# Fitting a minibinder to a ToxN/AbiQ family toxin

How can a small protein cover exposed hydrocarbon while also satisfying the charges and backbone groups beside it? That is the chemical problem at this site on a clostridial ToxN/AbiQ family toxin, from a type III toxin-antitoxin system. All structures and binding outcomes here come from computation, and none has been measured experimentally.

Target: MESKKIYELHYLSESFYIKYNPTEYTEIEHKLQRPYIVLLIEIDNNTFALPLRTNVKHSNCYKFQYSSRPTDSITGIDFSKAVIVNEQEYIGEPAEIDNKEYVELNDRISFIVSKFRTYLKGYYTYVSGKANEYQAKKYQYTTLKYFHKELGI

Starting binder, 63 residues: NYSVDNPKFVAFIRWIARRALERSGDARRTWARLERIMKENGYPDDIIAFARRSLAEADAERQ

The predicted pose of the binder on its target:
């Protein structure tokens, strides 16, 4: 029986970055070789990609417990930098990450997706005007503002 | 902004051109694809011309 795959690791393509260039989309990460977790399960009819970043200091992320990286580098999946990649052309070459992070990612992927769904739901509350000041700060620099058309909001 | 005077944007354009050529290996086909994508996304002509020069430079380096 073929098991369903929940994600793939990719870099994003030239087409993505030409569309979402750094002068108009300043909150989107524009780094050469940034790995993304491309979710193969659709969320709200969209394909999301979540970047891996080092030195993530905010709480809107999943922080890896195990990594071969230096201990003073906080590595995580940054939900606040999520992007929507609904065109196959936006998905680039396969990416590689730290082996310990990869093992943890596979073990925890369902939990990570659940945390991201919670982040996204909170964003809808924020956009609707129902978020308190603390909750609104969670979304001040979110990339989700660039995807309102795709989100139907 | 879309400006050759913006160092971050210049570095971005050079990166895009080099990455696309490395993936494709064919400068003419790569340029046709990049030009189409850039025009579809509203890039001004001087930026597109800079991207073409950046691709030509990358192509010359690999020969």
């Amino acid at each position: 029986m073929e098991s369903k795959k929940i994600y793939e690791l990719h870099y994003l393509s030239e087409s993505f970055y030409i569309k979402y260039n750094p002068t108009e989309y300043t909150e989107i990460e524009h780094k050469l070789q940034r790995p993304y977790i491309v979710l193969l399960i659709e969320i709200d009819n969209n394909t999301f990609a979540l970047p891996l970043r080092t030195n993530v200091k905010h709480s809107n992320c999943y922080k890896f417990q195990y990594s071969s990286r230096p201990t003073d580098s906080i590595t995580g999946i940054d939900f606040s930098k999520a992007v929507i990649v609904n065109e196959q052309e936006y998905i680039g070459e396969p990416a590689e990450i730290d082996n310990k992070e990869y093992v943890e990612l596979n073990d925890r992927i369902s939990f990570i997706v659940s945390k991201f769904r919670t982040y996204l739901k909170g964003y809808y509350t924020y956009v609707s005007g129902k978020a308190n000041e603390y909750q609104a700060k969670k979304y001040q620099y979110t990339t989700l503002k660039y995807f309102h058309k795709e989100l139907g909001i | 902004n879309y400006s050759v005077d913006n160092p971050k944007f210049v570095a971005f354009i050079r990166w895009i051109a080099r990455r696309a050529l490395e993936r494709s290996g064919d400068a003419r086909r790569t340029w046709a694809r990049l030009e189409r994508i850039m025009k579809e996304n509203g890039y001004p002509d001087d930026i597109i011309a800079f991207a073409r020069r950046s691709l030509a430079e990358a192509d010359a380096e690999r020969q």

The site centers on a target helix bearing E14, S15, Y17, I18 and K19, with loops on either side. The binder meets it with two helices and nearby loops. Residues belong to the binder unless called the target's. Each mutant is compared with the baseline, the best design up to that point.

## The N-terminal loop and helix 1

Problem. Would N6L, in the N-terminal loop, make the binder better?

Solution. Probably not; predicted binding is worse. N6 grazes target T23, whereas leucine finds no lasting contact, and the hydrogen bond from Y2 to target N21 disappears. Asparagine may help shape this loop.

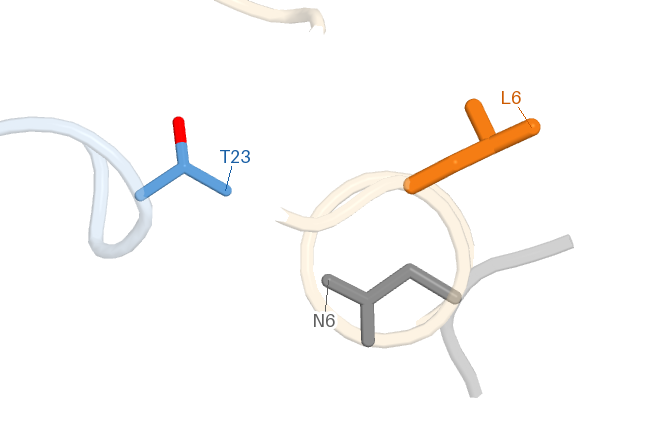
N6L near target T23, with the old side chain gray, the new one orange and target residues blue. In every panel, a dashed line is a polar contact in that particular model; the text goes by what most predictions agree on, which may be fewer bonds.

Problem. Which way does affinity move with N1Q, at the tip of the chain?

Solution. Predicted affinity stays about where it is. N1 brushes target T23, and the longer glutamine brushes target T23 and E24. Such glancing contact apparently adds little.

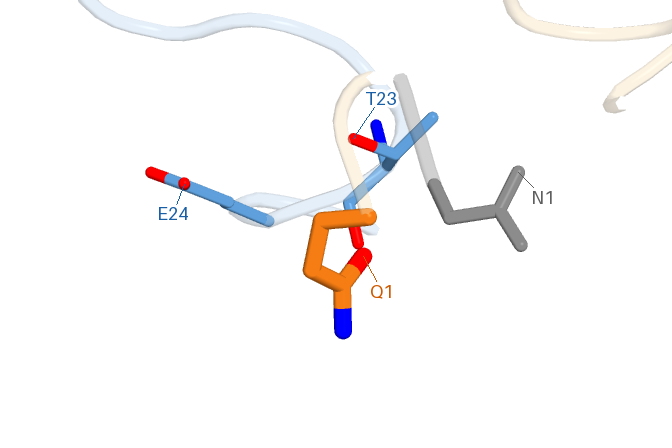
N1Q with target T23 and E24.

Problem. Is the interaction likely to be reinforced by F12I, in helix 1?

Solution. No, it is likely undermined. F12 lies against target Y17, N21 and P22, while isoleucine meets target P22, H30 and L32. I16 picks up target Y17, and R19 gains a salt bridge to target E93, but neither appears to make up for losing the broad aromatic face.

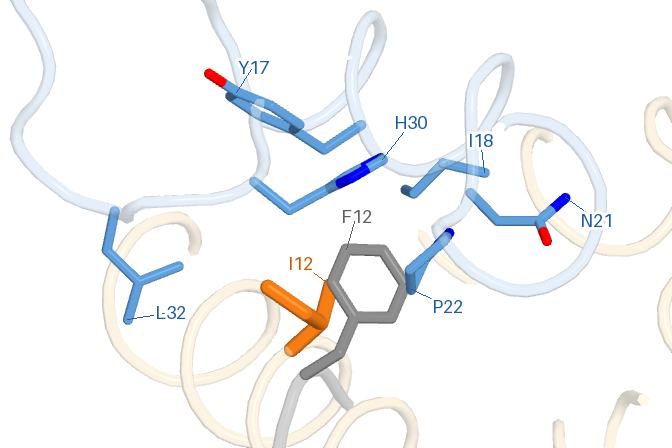
F12I among target Y17, I18, N21, P22, H30 and L32.

Problem. Does S24T, in helix 1, bring a binding penalty, a bonus or neither?

Solution. The prediction is a bonus. Neither serine nor threonine keeps in contact with the target, so the contacts do not explain the gain. S24T joins the baseline.

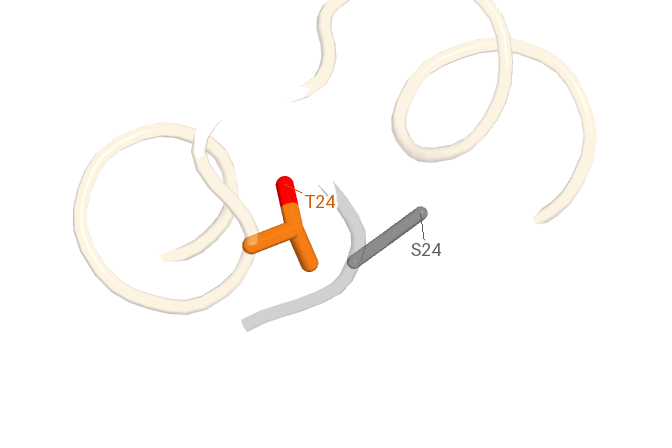
S24T, with no target residue close enough to draw.

## Around target I18

Problem. Does the mutant with Y43F, in the loop after helix 2, bind more tightly than the baseline?

Solution. No; predicted binding is far weaker. Y43 rests against target I18 and hydrogen-bonds to its backbone, while the mutant cannot be placed reliably on the target. Phenylalanine lacks only the hydroxyl, which suggests that this hydrogen bond anchors the complex.

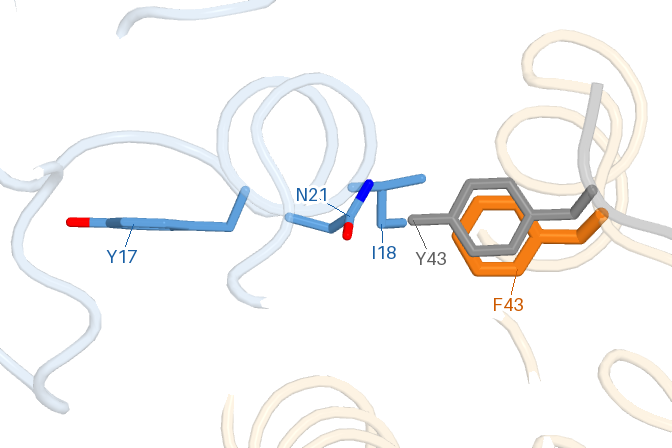
Y43F with target Y17, I18 and N21.

Problem. Is I16T, in helix 1, a good or a bad idea for binding?

Solution. It looks like a bad idea, as predicted binding drops. Both side chains sit against target E14 and I18. The likely cost is chemical: threonine brings a hydroxyl into a spot where hydrocarbon covered target I18.

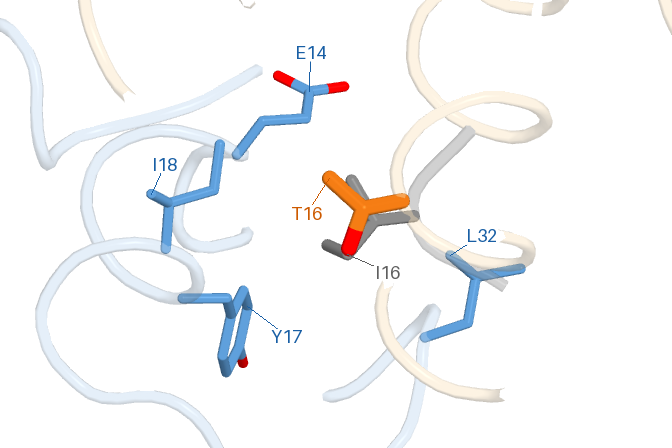
I16T with target E14, Y17, I18 and L32.

Problem. Would I37R, in helix 2, improve the binder?

Solution. Probably not; the mutant is predicted to bind less well. Arginine keeps isoleucine's contacts with target S15 and I18 and adds salt bridges to target E87 and E89, while L34 reaches target I18. However, R33 gives up its bonds to target E14 and S15 and pairs with target E89 instead. The exposed ion pairs may not repay that rearrangement, or the placing of a charge near target I18.

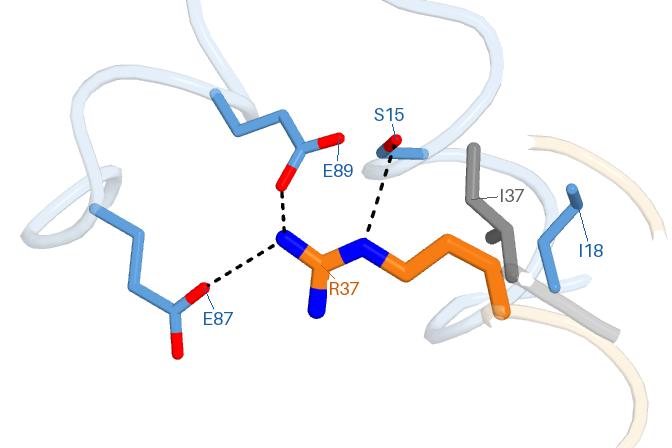
I37R with target S15, I18, E87 and E89.

## The polar edges of the site

Problem. In which direction does Y2M, in the N-terminal loop, move affinity?

Solution. It moves upward in the prediction. Y2 hydrogen-bonds to target N21, whereas methionine only skims target N21, T23 and E24. That bond is evidently dispensable, though the contacts do not show why methionine does better. Y2M is carried forward.

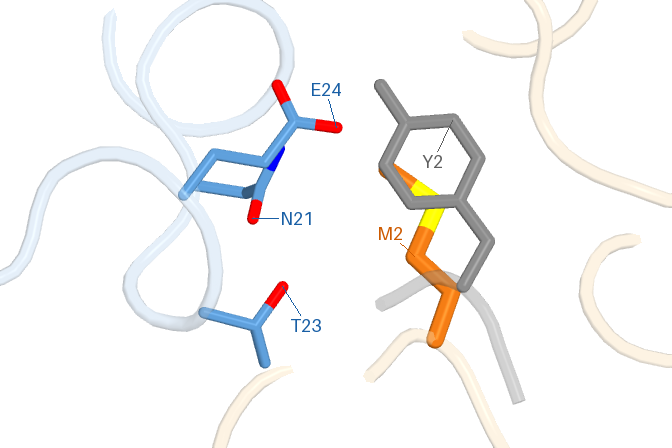
Y2M with target N21, T23 and E24.

Problem. Is R33Y, in helix 2, likely to strengthen the interaction?

Solution. Yes, it is likely strengthened. R33 forms a salt bridge with target E14 and a hydrogen bond to target S15. Tyrosine instead lies against target E14 and hydrogen-bonds to the backbone of target S15. Elsewhere, R19 gains a salt bridge to target E14, R36 gains one to target E89, and F12 reaches target I18, although the A20 backbone loses its hydrogen bond to target E14. The ring plausibly adds packing while other arginines satisfy the acids. R33Y enters the baseline.

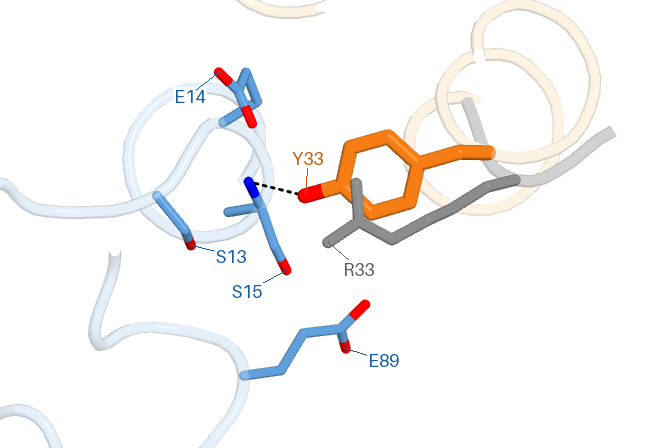
R33Y with target S13, E14, S15 and E89.

## The hydrophobic face

Problem. Is there any binding penalty or bonus from F12W, in helix 1?

Solution. Neither is predicted. Tryptophan covers target Y17, I18, N21, P22 and H30 just as phenylalanine now does, and the A20 backbone regains its bond to target E14. Taken with F12I, this suggests that an aromatic ring matters more than its exact size. The baseline keeps F12.

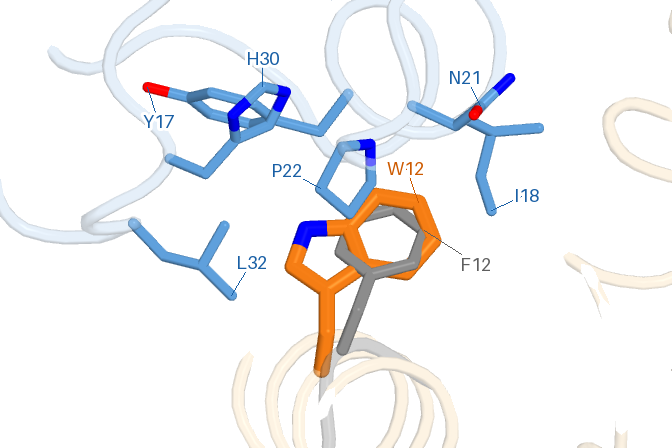
F12W among target Y17, I18, N21, P22, H30 and L32.

Problem. Does the mutant with I37L, in helix 2, hold the target more tightly than the baseline?

Solution. No, modelled binding is essentially unchanged. Leucine retains target S15 and I18 but lacks isoleucine's contact with target E14, and F12 slips off target I18. Unlike arginine, leucine preserves the nonpolar character, which seems sufficient. I37 stays.

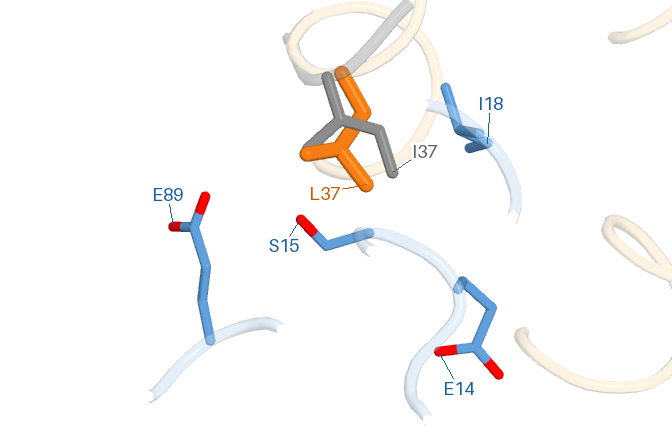
I37L with target E14, S15, I18 and E89.

Problem. Is M38F, in helix 2, good or bad for binding?

Solution. Neither, really; predicted binding holds steady. Both residues lean on target I18, while F12 loses target I18 and I37 loses target E14. Either hydrophobic shape seems to serve, and M38 remains.

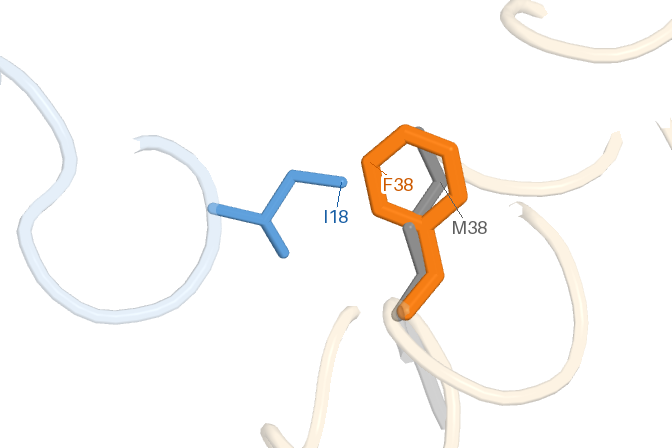
M38F beside target I18.

## The chain tip and the helices near target E14

Problem. Would N1L, at the N-terminus, make a better binder?

Solution. Probably not; the prediction looks about the same. Leucine, like asparagine, only grazes target T23. Neither a polar nor a nonpolar replacement matters much at this fringe position, so N1 stays.

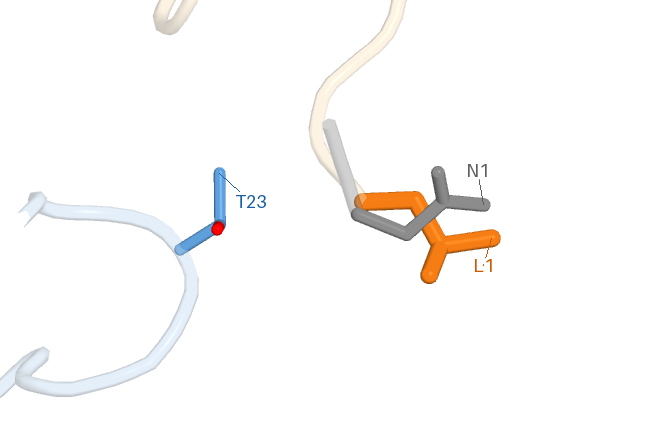
N1L near target T23.

Problem. Where does affinity go with I16V, in helix 1?

Solution. It is expected to stay put. Valine keeps isoleucine's contacts with target E14 and I18. Valine and threonine have nearly the same shape, so the earlier loss with I16T points to polarity rather than size. The baseline retains I16.

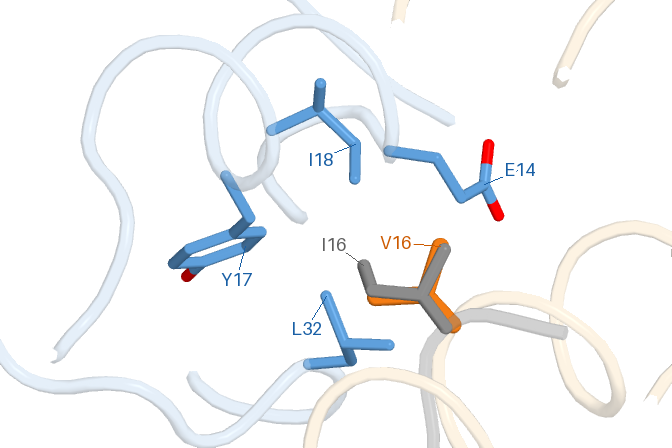
I16V with target E14, Y17, I18 and L32.

Problem. Is L34M, in helix 2, likely to reinforce the interaction?

Solution. No, it is likely left as is. L34 has only a marginal contact with target E14, and methionine has no persistent contact, so little seems to be at stake. L34 is kept.

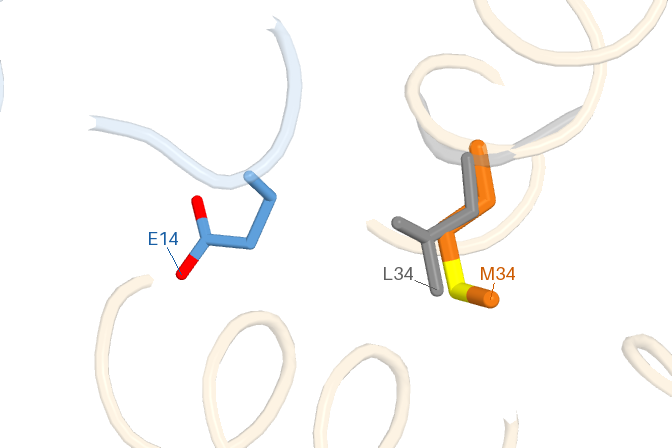
L34M near target E14.

Problem. Does R19P, in helix 1, carry a penalty, a bonus or neither?

Solution. It carries a predicted penalty. R19 hydrogen-bonds to the backbone of target L12, forms a salt bridge with target E14, and lies against target E14 and L32. Proline keeps only target L32, while I37 loses target E14 and N41 loses target I18. Proline also disrupts helices, so lost bonds and a distorted backbone may both contribute.

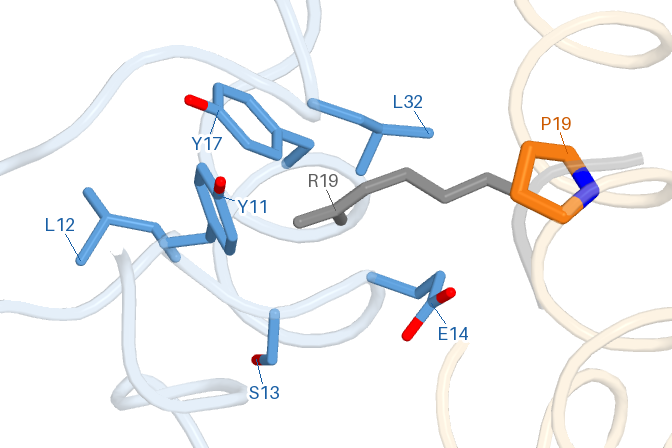
R19P with target Y11, L12, S13, E14, Y17 and L32.

## The whole interface

The best design combines S24T, Y2M and R33Y. Its predicted binding is far better than that of the starting binder, and its interface is modelled with confidence.

Final binder: NMSVDNPKFVAFIRWIARRALERTGDARRTWAYLERIMKENGYPDDIIAFARRSLAEADAERQ

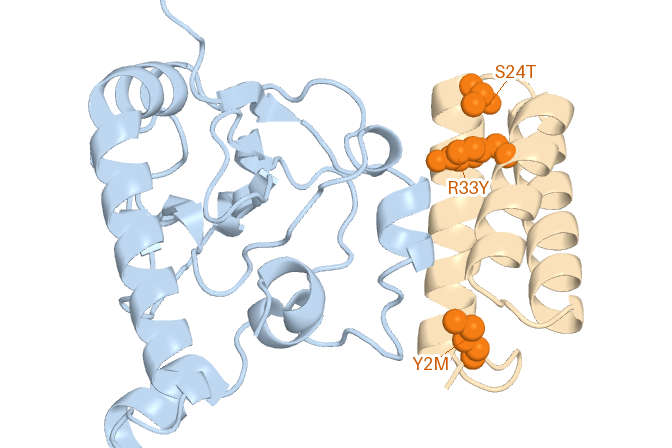
The final complex, with the target pale blue, the binder pale orange and side chains that differ from the start as orange spheres.

The predictions favor a hydrophobic enclosure around target I18. That means an aromatic side chain at binder position 12, which also covers target Y17 and P22, and nonpolar ones at 16, 37 and 38. Isoleucine or valine serves at 16, isoleucine or leucine at 37, and methionine or phenylalanine at 38.

Around that core, they favor tyrosines that hydrogen-bond to the target backbone, with Y43 reaching target I18 and Y33 reaching target S15. R19 and R23 pair with target E14, and R36 with target E89, although only R19 is tested among these. Methionine at 2 and threonine at 24 are preferred for reasons the contacts leave open, while positions 1 and 34 tolerate the substitutions tried.

Above all, the predictions argue against removing the Y43 hydroxyl. They also disfavor losing the ring at 12, adding polarity at 16, putting arginine at 37 even for new salt bridges, and placing proline at 19 or leucine at 6.